# Antibody Fv variants against a Gnk2-homologous domain

The target is the Gnk2-homologous domain of putative cysteine-rich receptor-like protein kinase 39 from Arabidopsis thaliana.

Target sequence: VGCTGSFFNGNSSYAQNRRDLFSTLPNKVVTNGGFYNSSLGKSPNIVHAVALCGRGYEQQACIRCVDSAIQGILTTTSCLNRVDSFTWDKDEEDNVSCLVSTSNHST

Starting Fv, numbered sequentially along each chain: VH: QVQLVQSGAEVKKPGASVKVSCKAFGYTFTNYVIHWVRQAPGQGLEWVGWINPNSGDTRYAQKFQGRVTMTRDTSISTAYMELSRLRSDDTAVYYCARQPLRRVFALDSWGQGTMVTVSS VL: DIQMTQSPSSVSASVGDRVTIACQASQYILSLLNWYQQRPGKAPQLLIYKAYRLKSGVPSRFSGSGSGTDFTLTINSLQPEDFATYYCQQAYDMSLTFGGGTKLEIK

In silico complex, binder last:
Amino acid sequence: VGCTGSFFNGNSSYAQNRRDLFSTLPNKVVTNGGFYNSSLGKSPNIVHAVALCGRGYEQQACIRCVDSAIQGILTTTSCLNRVDSFTWDKDEEDNVSCLVSTSNHST
Amino acid sequence: QVQLVQSGAEVKKPGASVKVSCKAFGYTFTNYVIHWVRQAPGQGLEWVGWINPNSGDTRYAQKFQGRVTMTRDTSISTAYMELSRLRSDDTAVYYCARQPLRRVFALDSWGQGTMVTVSS
Amino acid sequence: DIQMTQSPSSVSASVGDRVTIACQASQYILSLLNWYQQRPGKAPQLLIYKAYRLKSGVPSRFSGSGSGTDFTLTINSLQPEDFATYYCQQAYDMSLTFGGGTKLEIK
Repeated sequence: VGCTGSFFNGNSSYAQNRRDLFSTLPNKVVTNGGFYNSSLGKSPNIVHAVALCGRGYEQQACIRCVDSAIQGILTTTSCLNRVDSFTWDKDEEDNVSCLVSTSNHST
Repeated sequence: QVQLVQSGAEVKKPGASVKVSCKAFGYTFTNYVIHWVRQAPGQGLEWVGWINPNSGDTRYAQKFQGRVTMTRDTSISTAYMELSRLRSDDTAVYYCARQPLRRVFALDSWGQGTMVTVSS
Repeated sequence: DIQMTQSPSSVSASVGDRVTIACQASQYILSLLNWYQQRPGKAPQLLIYKAYRLKSGVPSRFSGSGSGTDFTLTINSLQPEDFATYYCQQAYDMSLTFGGGTKLEIK
């Protein structure tokens, strides 16, 4: 898990927008063929999110990998509440790789 | 064998402070977050806070902010929780538990608990 | 913060029964939920993480399911050693919260 940028308050609109995007990423990435980007909110509280799964993997494995990647962002203590957060993960039990990224500016 | 060994039971008067220790064995101390969780008699589990032993970073539940301090000594693989201005409703068993930094984000090993009794 | 509600608060069952315990989160937490067992006089022990994954050494009669806000723990073929209190815990963020517990009593 990597992170940069400023911190945001856990009760802020940014925090809520990120939480809302996280709730949709696991399902949206599979329904969009393994890649999904989306944005929620308006400046200065807009959140941009990207999710990606490796090609050819089973849908449930991709969902679980994205869930785990999101958990990594939410539990890496040096990255808590940082506006620019990303992780690349590999779920060895399901043998699948995935990426999740969030930021306050578009990529 | 992974083990967390806590200091012994404490009896304190209201207004005093208590410092509980948690010594880690069988794993690399700085690779796991240490959480403190308490349980009042007959009650459920209540999160107090965490410390990252590598960085020293801490986070406390709002209920304890200003009364709790979590520290560690990496040279002896030991975490500490100090709770000040004790009240009778702080009477509880205090557990330390570790959380991996990756993959298994759960309290996967717990100390035996330290009973802290606050009575006049 | 995220509130966790367990039901029932207690349950009585016989050896060999199937028991289910429910846990509900006050907000969407994906599948990021853990279950713990606490035997009388002992510290809690991790049973399940990520809603459905068994910790190494946990008997296969335990299983977990759910995502979003509604989760269940199931014990198939209840054994005498399963007499304990069970807690759910959200793993969505580092400000941990636990359910109120479910005490399982053997008839």

All structures and binding effects described here are predicted by computation, not measured in the laboratory.

## 1. Light-chain K50L and Y52W

The starting Fv is the first reference. In CDR-L2, K50L replaces a lysine hydrogen-bonded to target S68, and Y52W replaces a tyrosine that packs against and hydrogen-bonds to target R64. The design is predicted to be a worse binder. Its contacts cannot be modelled reliably. Lost hydrogen bonds may be responsible, but the two mutations cannot be separated.

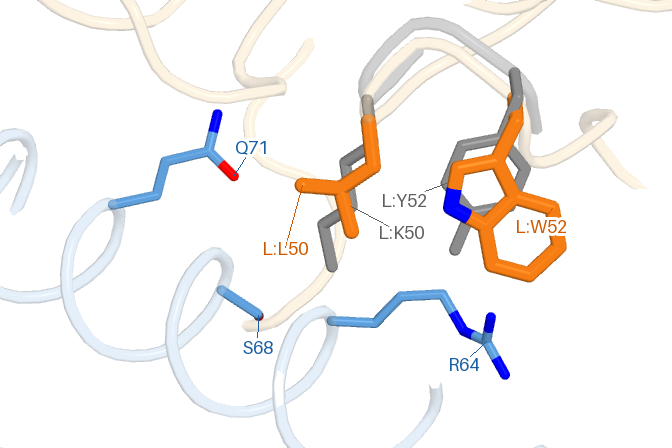
Light-chain K50L and Y52W with target R64, S68 and Q71, showing old side chains in gray, new ones in orange and target residues in blue. Throughout, dashed lines are the polar contacts of just the one model drawn; a bond that most other predictions lack is treated as absent in the text.

## 2. Heavy-chain Q99S

Q99S shortens a CDR-H3 glutamine that only grazes target T75. The predicted binding outlook is strongly negative. No dependable complex emerges, and so slight a contact does not explain the loss. The glutamine may help shape its own loop.

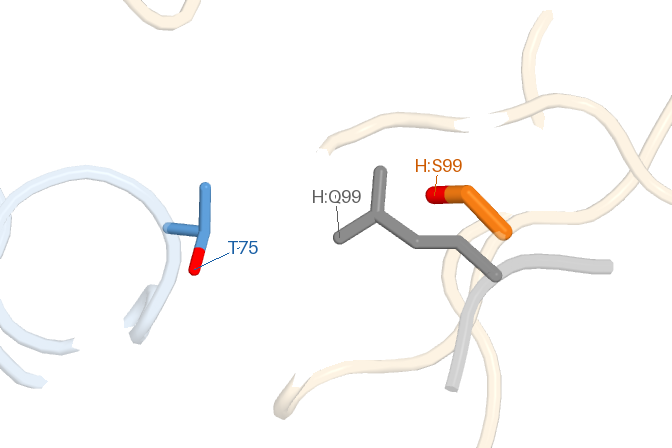
Heavy-chain Q99S with target T75.

## 3. Light-chain Y52W and D93M

Y52W replaces the tyrosine against target R64, while D93M replaces a CDR-L3 aspartate in marginal contact with target L74. Predicted affinity is greatly reduced. The placement of both new side chains is uncertain, and neither can be blamed individually.

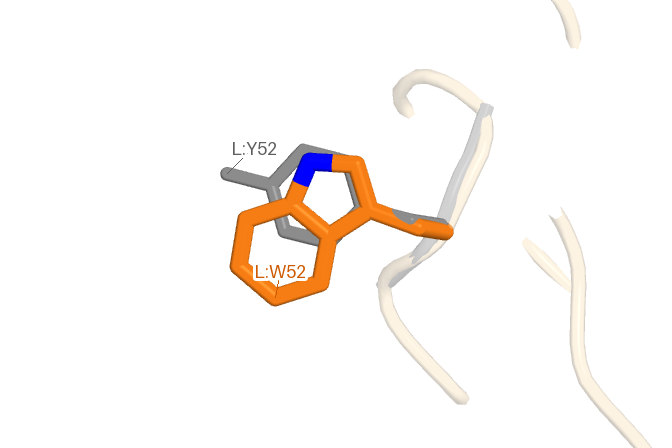
Light-chain Y52W, with the old binder superimposed on the new pose and no target residue near enough to draw.

## 4. Heavy-chain W50P and light-chain M94R

W50P replaces a CDR-H2 tryptophan resting on target T77 and L80, and M94R replaces a CDR-L3 methionine against target T75 and L80. As a variant of the reference, this design is predicted to be a much weaker binder. It yields no reliable pose. Both mutations plausibly strip nonpolar cover from target L80, and proline may also distort the backbone.

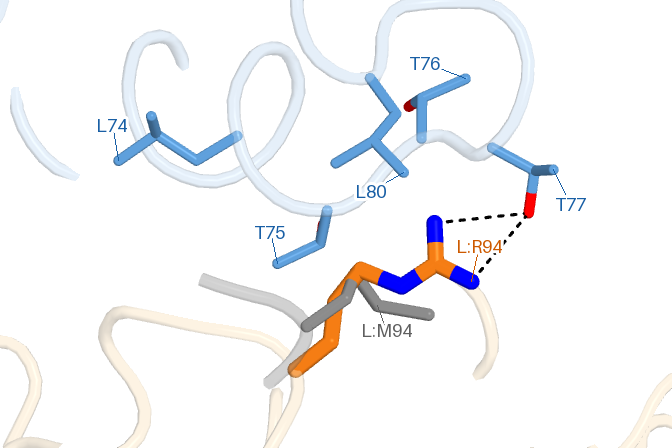
Light-chain M94R with target L74, T75, T76, T77 and L80.

## 5. Light-chain R53K

R53K alters a CDR-L2 arginine that forms salt bridges with target D91, E93 and D94, close to the like charge of target R64. If this mutation is made, binding is expected to be poorer. The lysine's contacts are unresolved. Since the charge is retained, arginine's broad guanidinium group may be what suits this cluster of carboxylates.

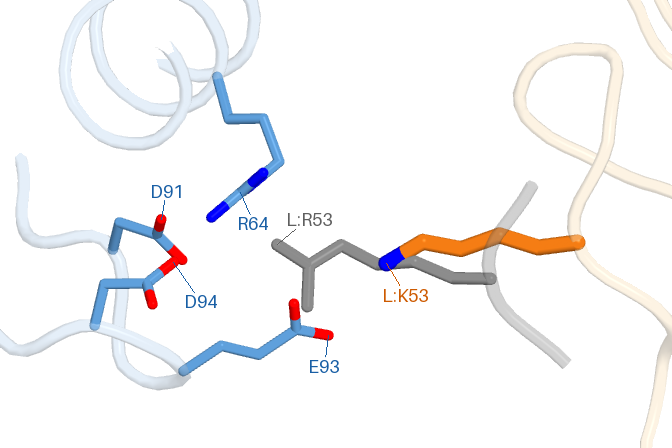
Light-chain R53K with target R64, D91, E93 and D94.

## 6. Light-chain A91N and D93N

In CDR-L3, A91N replaces an alanine whose backbone hydrogen-bonds to target Q71, and D93N neutralizes the aspartate that brushes target L74. Swapped into the reference, the pair boosts predicted binding.

Light-chain N91 only skims target L74 and T75, whereas light-chain N93 packs against L74, forms a backbone-to-backbone hydrogen bond with it, and hydrogen-bonds to target N81. Elsewhere, light-chain Q27 and Y28 engage target R19, light-chain L30 leaves target S23 and P26, and light-chain Y52 loses its hydrogen bond to target R64. Closer seating of CDR-L3 may explain the gain, although this design does not separate the mutations. Both are carried into the new reference.

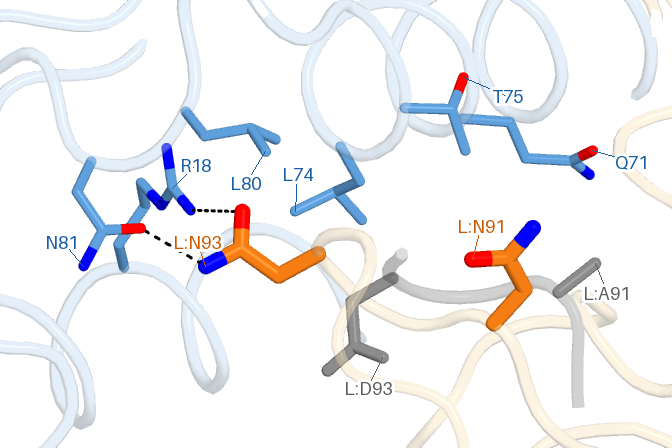
Light-chain A91N and D93N with target R18, Q71, L74, T75, L80 and N81.

## 7. Heavy-chain Q99L

Q99L substitutes a nonpolar residue of similar size for the glutamine at the edge of target T75. The prediction is a far worse binder, with no trustworthy pose. As serine and leucine both fare badly, the glutamine amide may have a structural role that target contacts do not reveal.

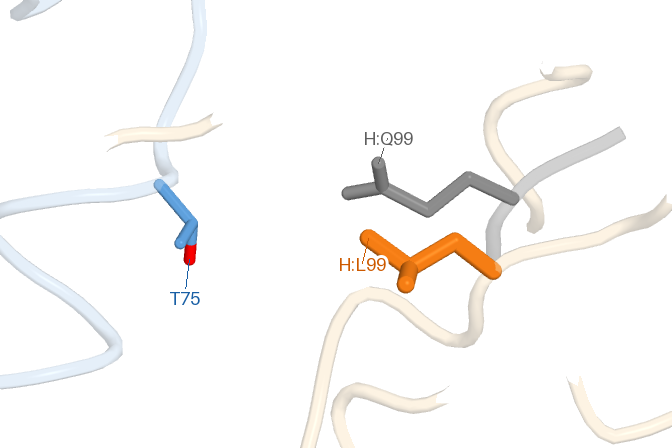
Heavy-chain Q99L with target T75.

## 8. Light-chain N93I

N93I puts a branched hydrocarbon in place of the asparagine bonded to target L74 and N81. The computed binding outlook is strongly negative. New contacts cannot be assigned, but isoleucine has no side-chain group to hydrogen-bond with target N81, and its branching may hinder the close backbone approach.

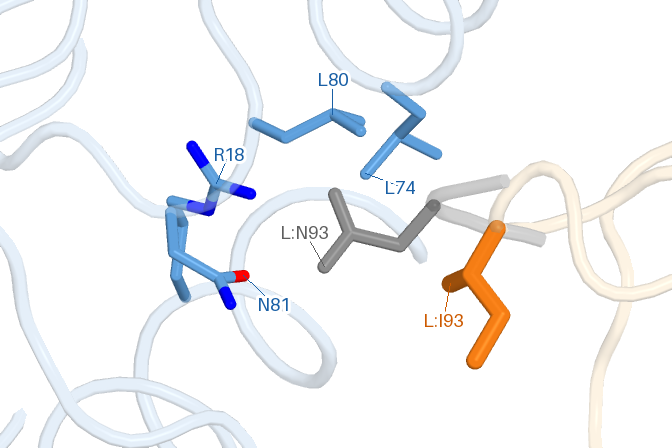
Light-chain N93I with target R18, L74, L80 and N81.

## 9. Light-chain L32Y

L32Y exchanges a CDR-L1 leucine lying against target Q71 and L74 for an aromatic residue. Modelled affinity is sharply reduced. The complex is poorly defined, perhaps because a bulky, rigid ring does not fit against the target helix here.

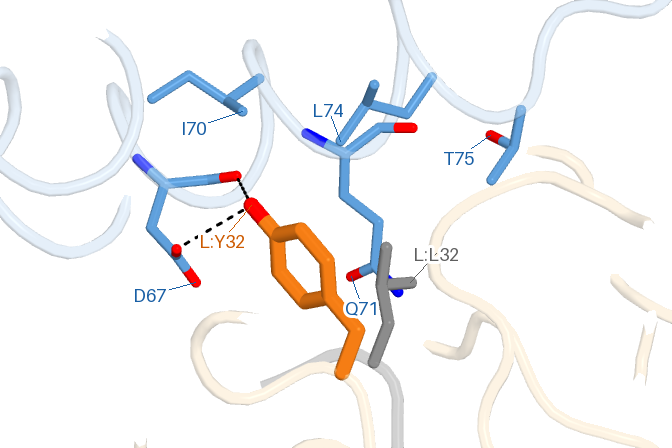
Light-chain L32Y with target D67, I70, Q71, L74 and T75.

## 10. Light-chain N93D

N93D returns the asparagine contacting target L74 and N81 to aspartate, leaving light-chain N91 in place. Relative to the reference, this is predicted to be a much weaker binder. The aspartate loses both hydrogen bonds and scarcely reaches target L74. Packing is also lost between light-chain Q27 and Y28 and target R19, and between light-chain L32 and target L74. This reversion isolates light-chain N93 as important to design 6, possibly because a neutral amide is easier to bury than a carboxylate.

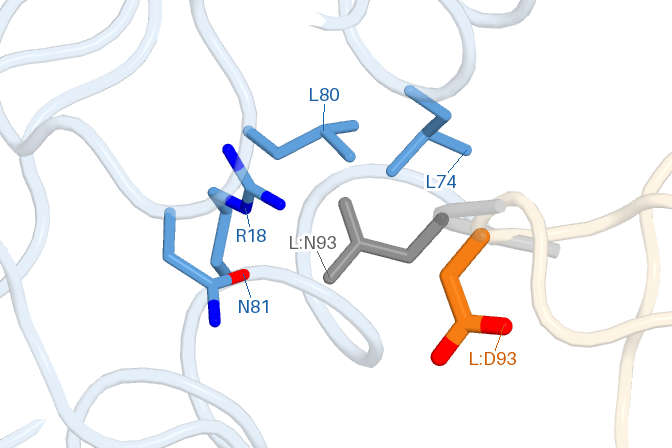
Light-chain N93D with target R18, L74, L80 and N81.

## 11. Light-chain S31D

S31D adds negative charge at a CDR-L1 serine that lightly touches target D67 and Q71. With this mutation, binding is expected to be far poorer. No convincing pose is obtained, though repulsion from target D67 is a plausible cause.

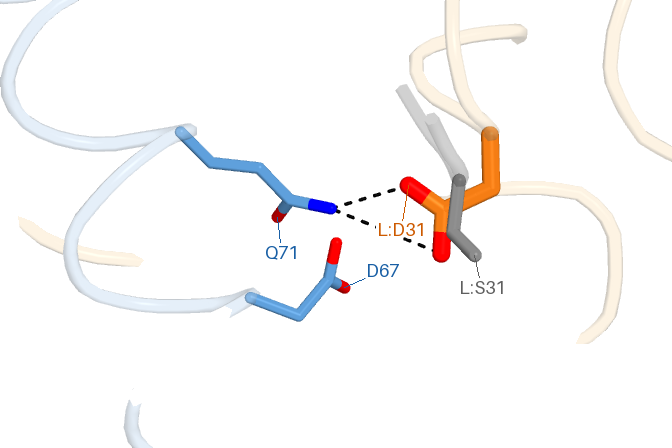
Light-chain S31D with target D67 and Q71.

## 12. Light-chain L32M

L32M replaces the leucine against target Q71 and L74 with an unbranched side chain. Introduced into the reference, it strengthens predicted binding. Methionine keeps both contacts, and the light-chain S31 backbone gains a hydrogen bond to target D67. Light-chain Y28 trades packing against target R19 for a hydrogen bond to the target S23 backbone. Methionine's flexibility may let CDR-L1 settle better than leucine or tyrosine allows. This design becomes the reference.

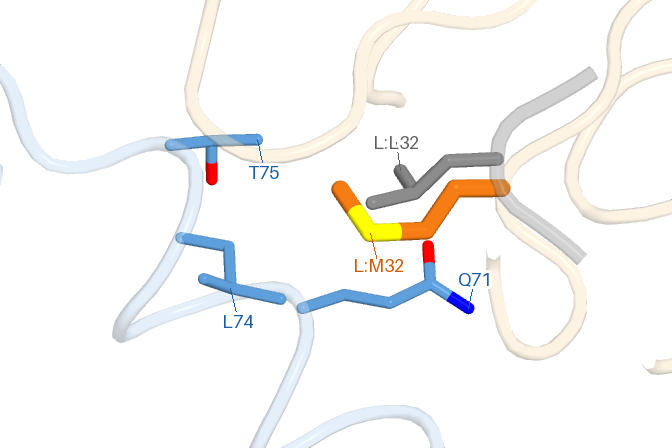
Light-chain L32M with target Q71, L74 and T75.

## 13. Light-chain N93D with M32 present

N93D again replaces the asparagine bonded to target L74 and N81, now in the methionine-bearing reference. The design is computed to be a worse binder. Aspartate makes only glancing contact with target L74 and L80, and light-chain S31 loses its backbone bond to target D67. Heavy-chain R102 and light-chain R53 gain salt bridges to target D89 and D94, respectively, while heavy-chain R103 loses one to target E92. The added ion pairs apparently do not offset the losses.

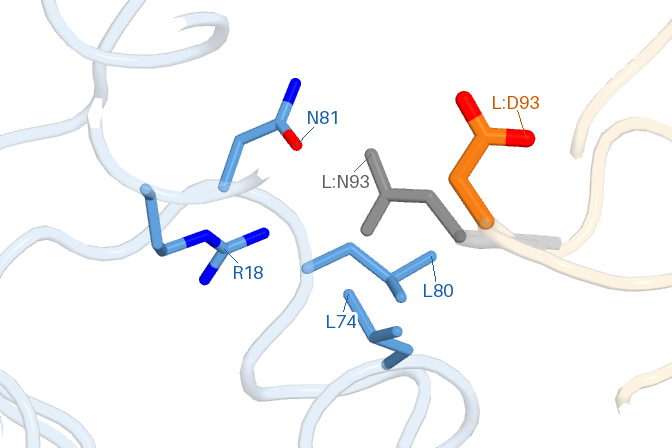
Light-chain N93D with target R18, L74, L80 and N81.

## 14. Light-chain L30K

L30K introduces positive charge where a CDR-L1 leucine rests on target D67 and I70. The predicted outlook for binding is strongly negative. The lysine cannot be placed with confidence. Losing nonpolar contact with target I70 may cost more than any attraction to target D67 returns.

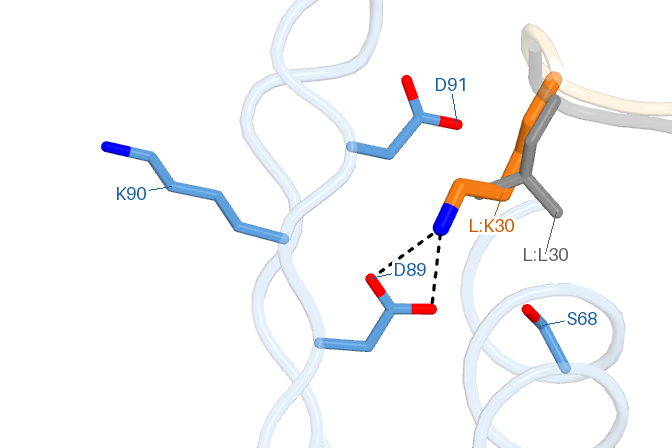
Light-chain L30K with target S68, D89, K90 and D91, the old binder superimposed on the new pose.

## 15. Heavy-chain F105W

F105W enlarges a CDR-H3 ring lying across target Q71, G72 and T75. Predicted affinity is improved. Tryptophan retains this packing and adds a hydrogen bond to target T75. Because target G72 has no side chain, the helix may offer room for a larger, somewhat more polar aromatic group. The mutation joins the reference.

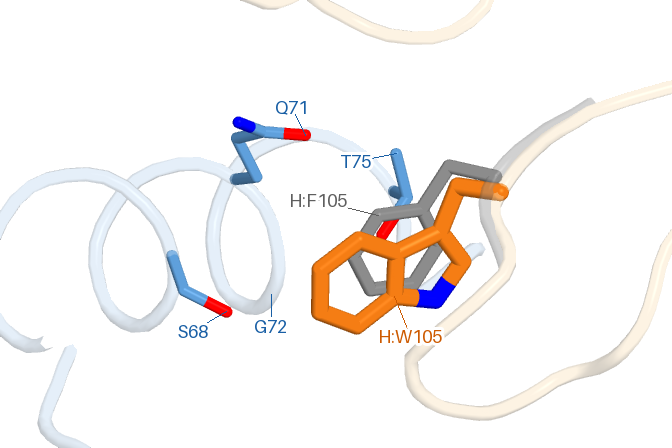
Heavy-chain F105W with target S68, Q71, G72 and T75.

## 16. Heavy-chain W105Y

W105Y replaces the tryptophan that covers target Q71, G72 and T75 and hydrogen-bonds to T75. As a variant of the reference, it is predicted to bind about equally well. Tyrosine packs against target Q71 and T75 without the hydrogen bond, suggesting that this bond is dispensable.

Heavy-chain R59 gains packing against target L80, and light-chain K50 against target Q71. Light-chain L30 shifts from target D67 to S23, while light-chain S31 and Y52 lose contacts with target D67 and R64, respectively. These changes may roughly cancel. The reference keeps tryptophan.

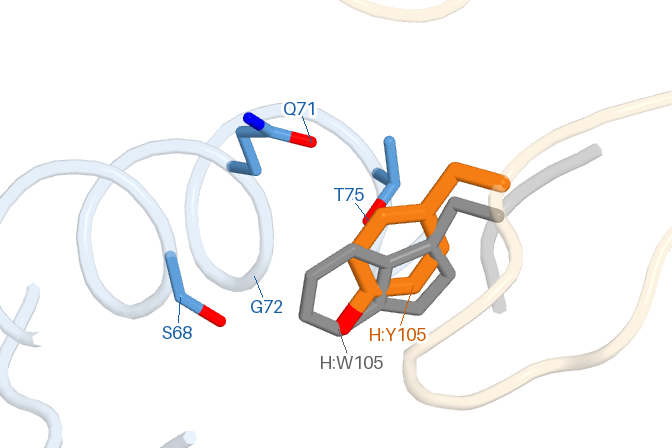
Heavy-chain W105Y with target S68, Q71, G72 and T75.

## The best design and what the predictions favor

Design 15 is the best overall, carrying light-chain L32M, A91N and D93N and heavy-chain F105W. It is predicted to bind far better than the starting Fv, and its interface is modelled with moderate confidence.

Final Fv: VH: QVQLVQSGAEVKKPGASVKVSCKAFGYTFTNYVIHWVRQAPGQGLEWVGWINPNSGDTRYAQKFQGRVTMTRDTSISTAYMELSRLRSDDTAVYYCARQPLRRVWALDSWGQGTMVTVSS VL: DIQMTQSPSSVSASVGDRVTIACQASQYILSMLNWYQQRPGKAPQLLIYKAYRLKSGVPSRFSGSGSGTDFTLTINSLQPEDFATYYCQQNYNMSLTFGGGTKLEIK

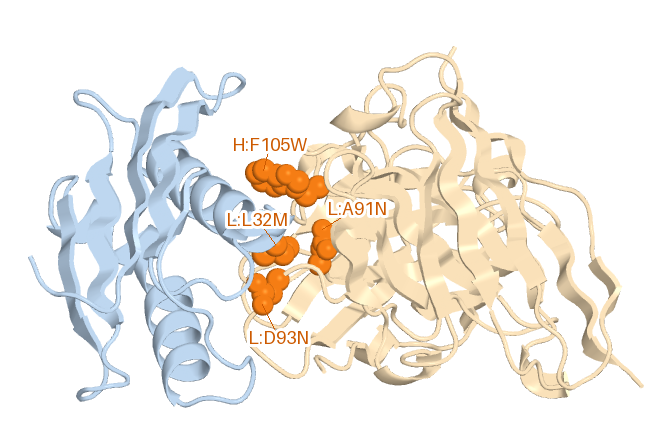
The whole final complex, with the target pale blue, the binder pale orange and side chains that differ from the start as orange spheres.

Along the target helix from D67 to T75, the predictions favor uncharged side chains of suitable shape: tryptophan or tyrosine at heavy-chain 105, flexible methionine at light-chain 32 and leucine at light-chain 30. Beside target L74 and N81, they favor asparagine at light-chain 93 over aspartate or isoleucine. A separate benefit from light-chain N91 is not established.

The target's acidic stretch is met by arginines, with light-chain R53 preferred over lysine and the untested heavy-chain R103 pairing with target D89. Heavy-chain W50 and light-chain M94 cover target L80, while light-chain K50 and Y52 meet target S68 and R64. The case for keeping these four rests on paired mutations only.

The predictions disfavor lysine at light-chain 30, aspartate at light-chain 31 and a bulky tyrosine at light-chain 32. They also favor keeping glutamine at heavy-chain 99, despite its minimal contact with the target.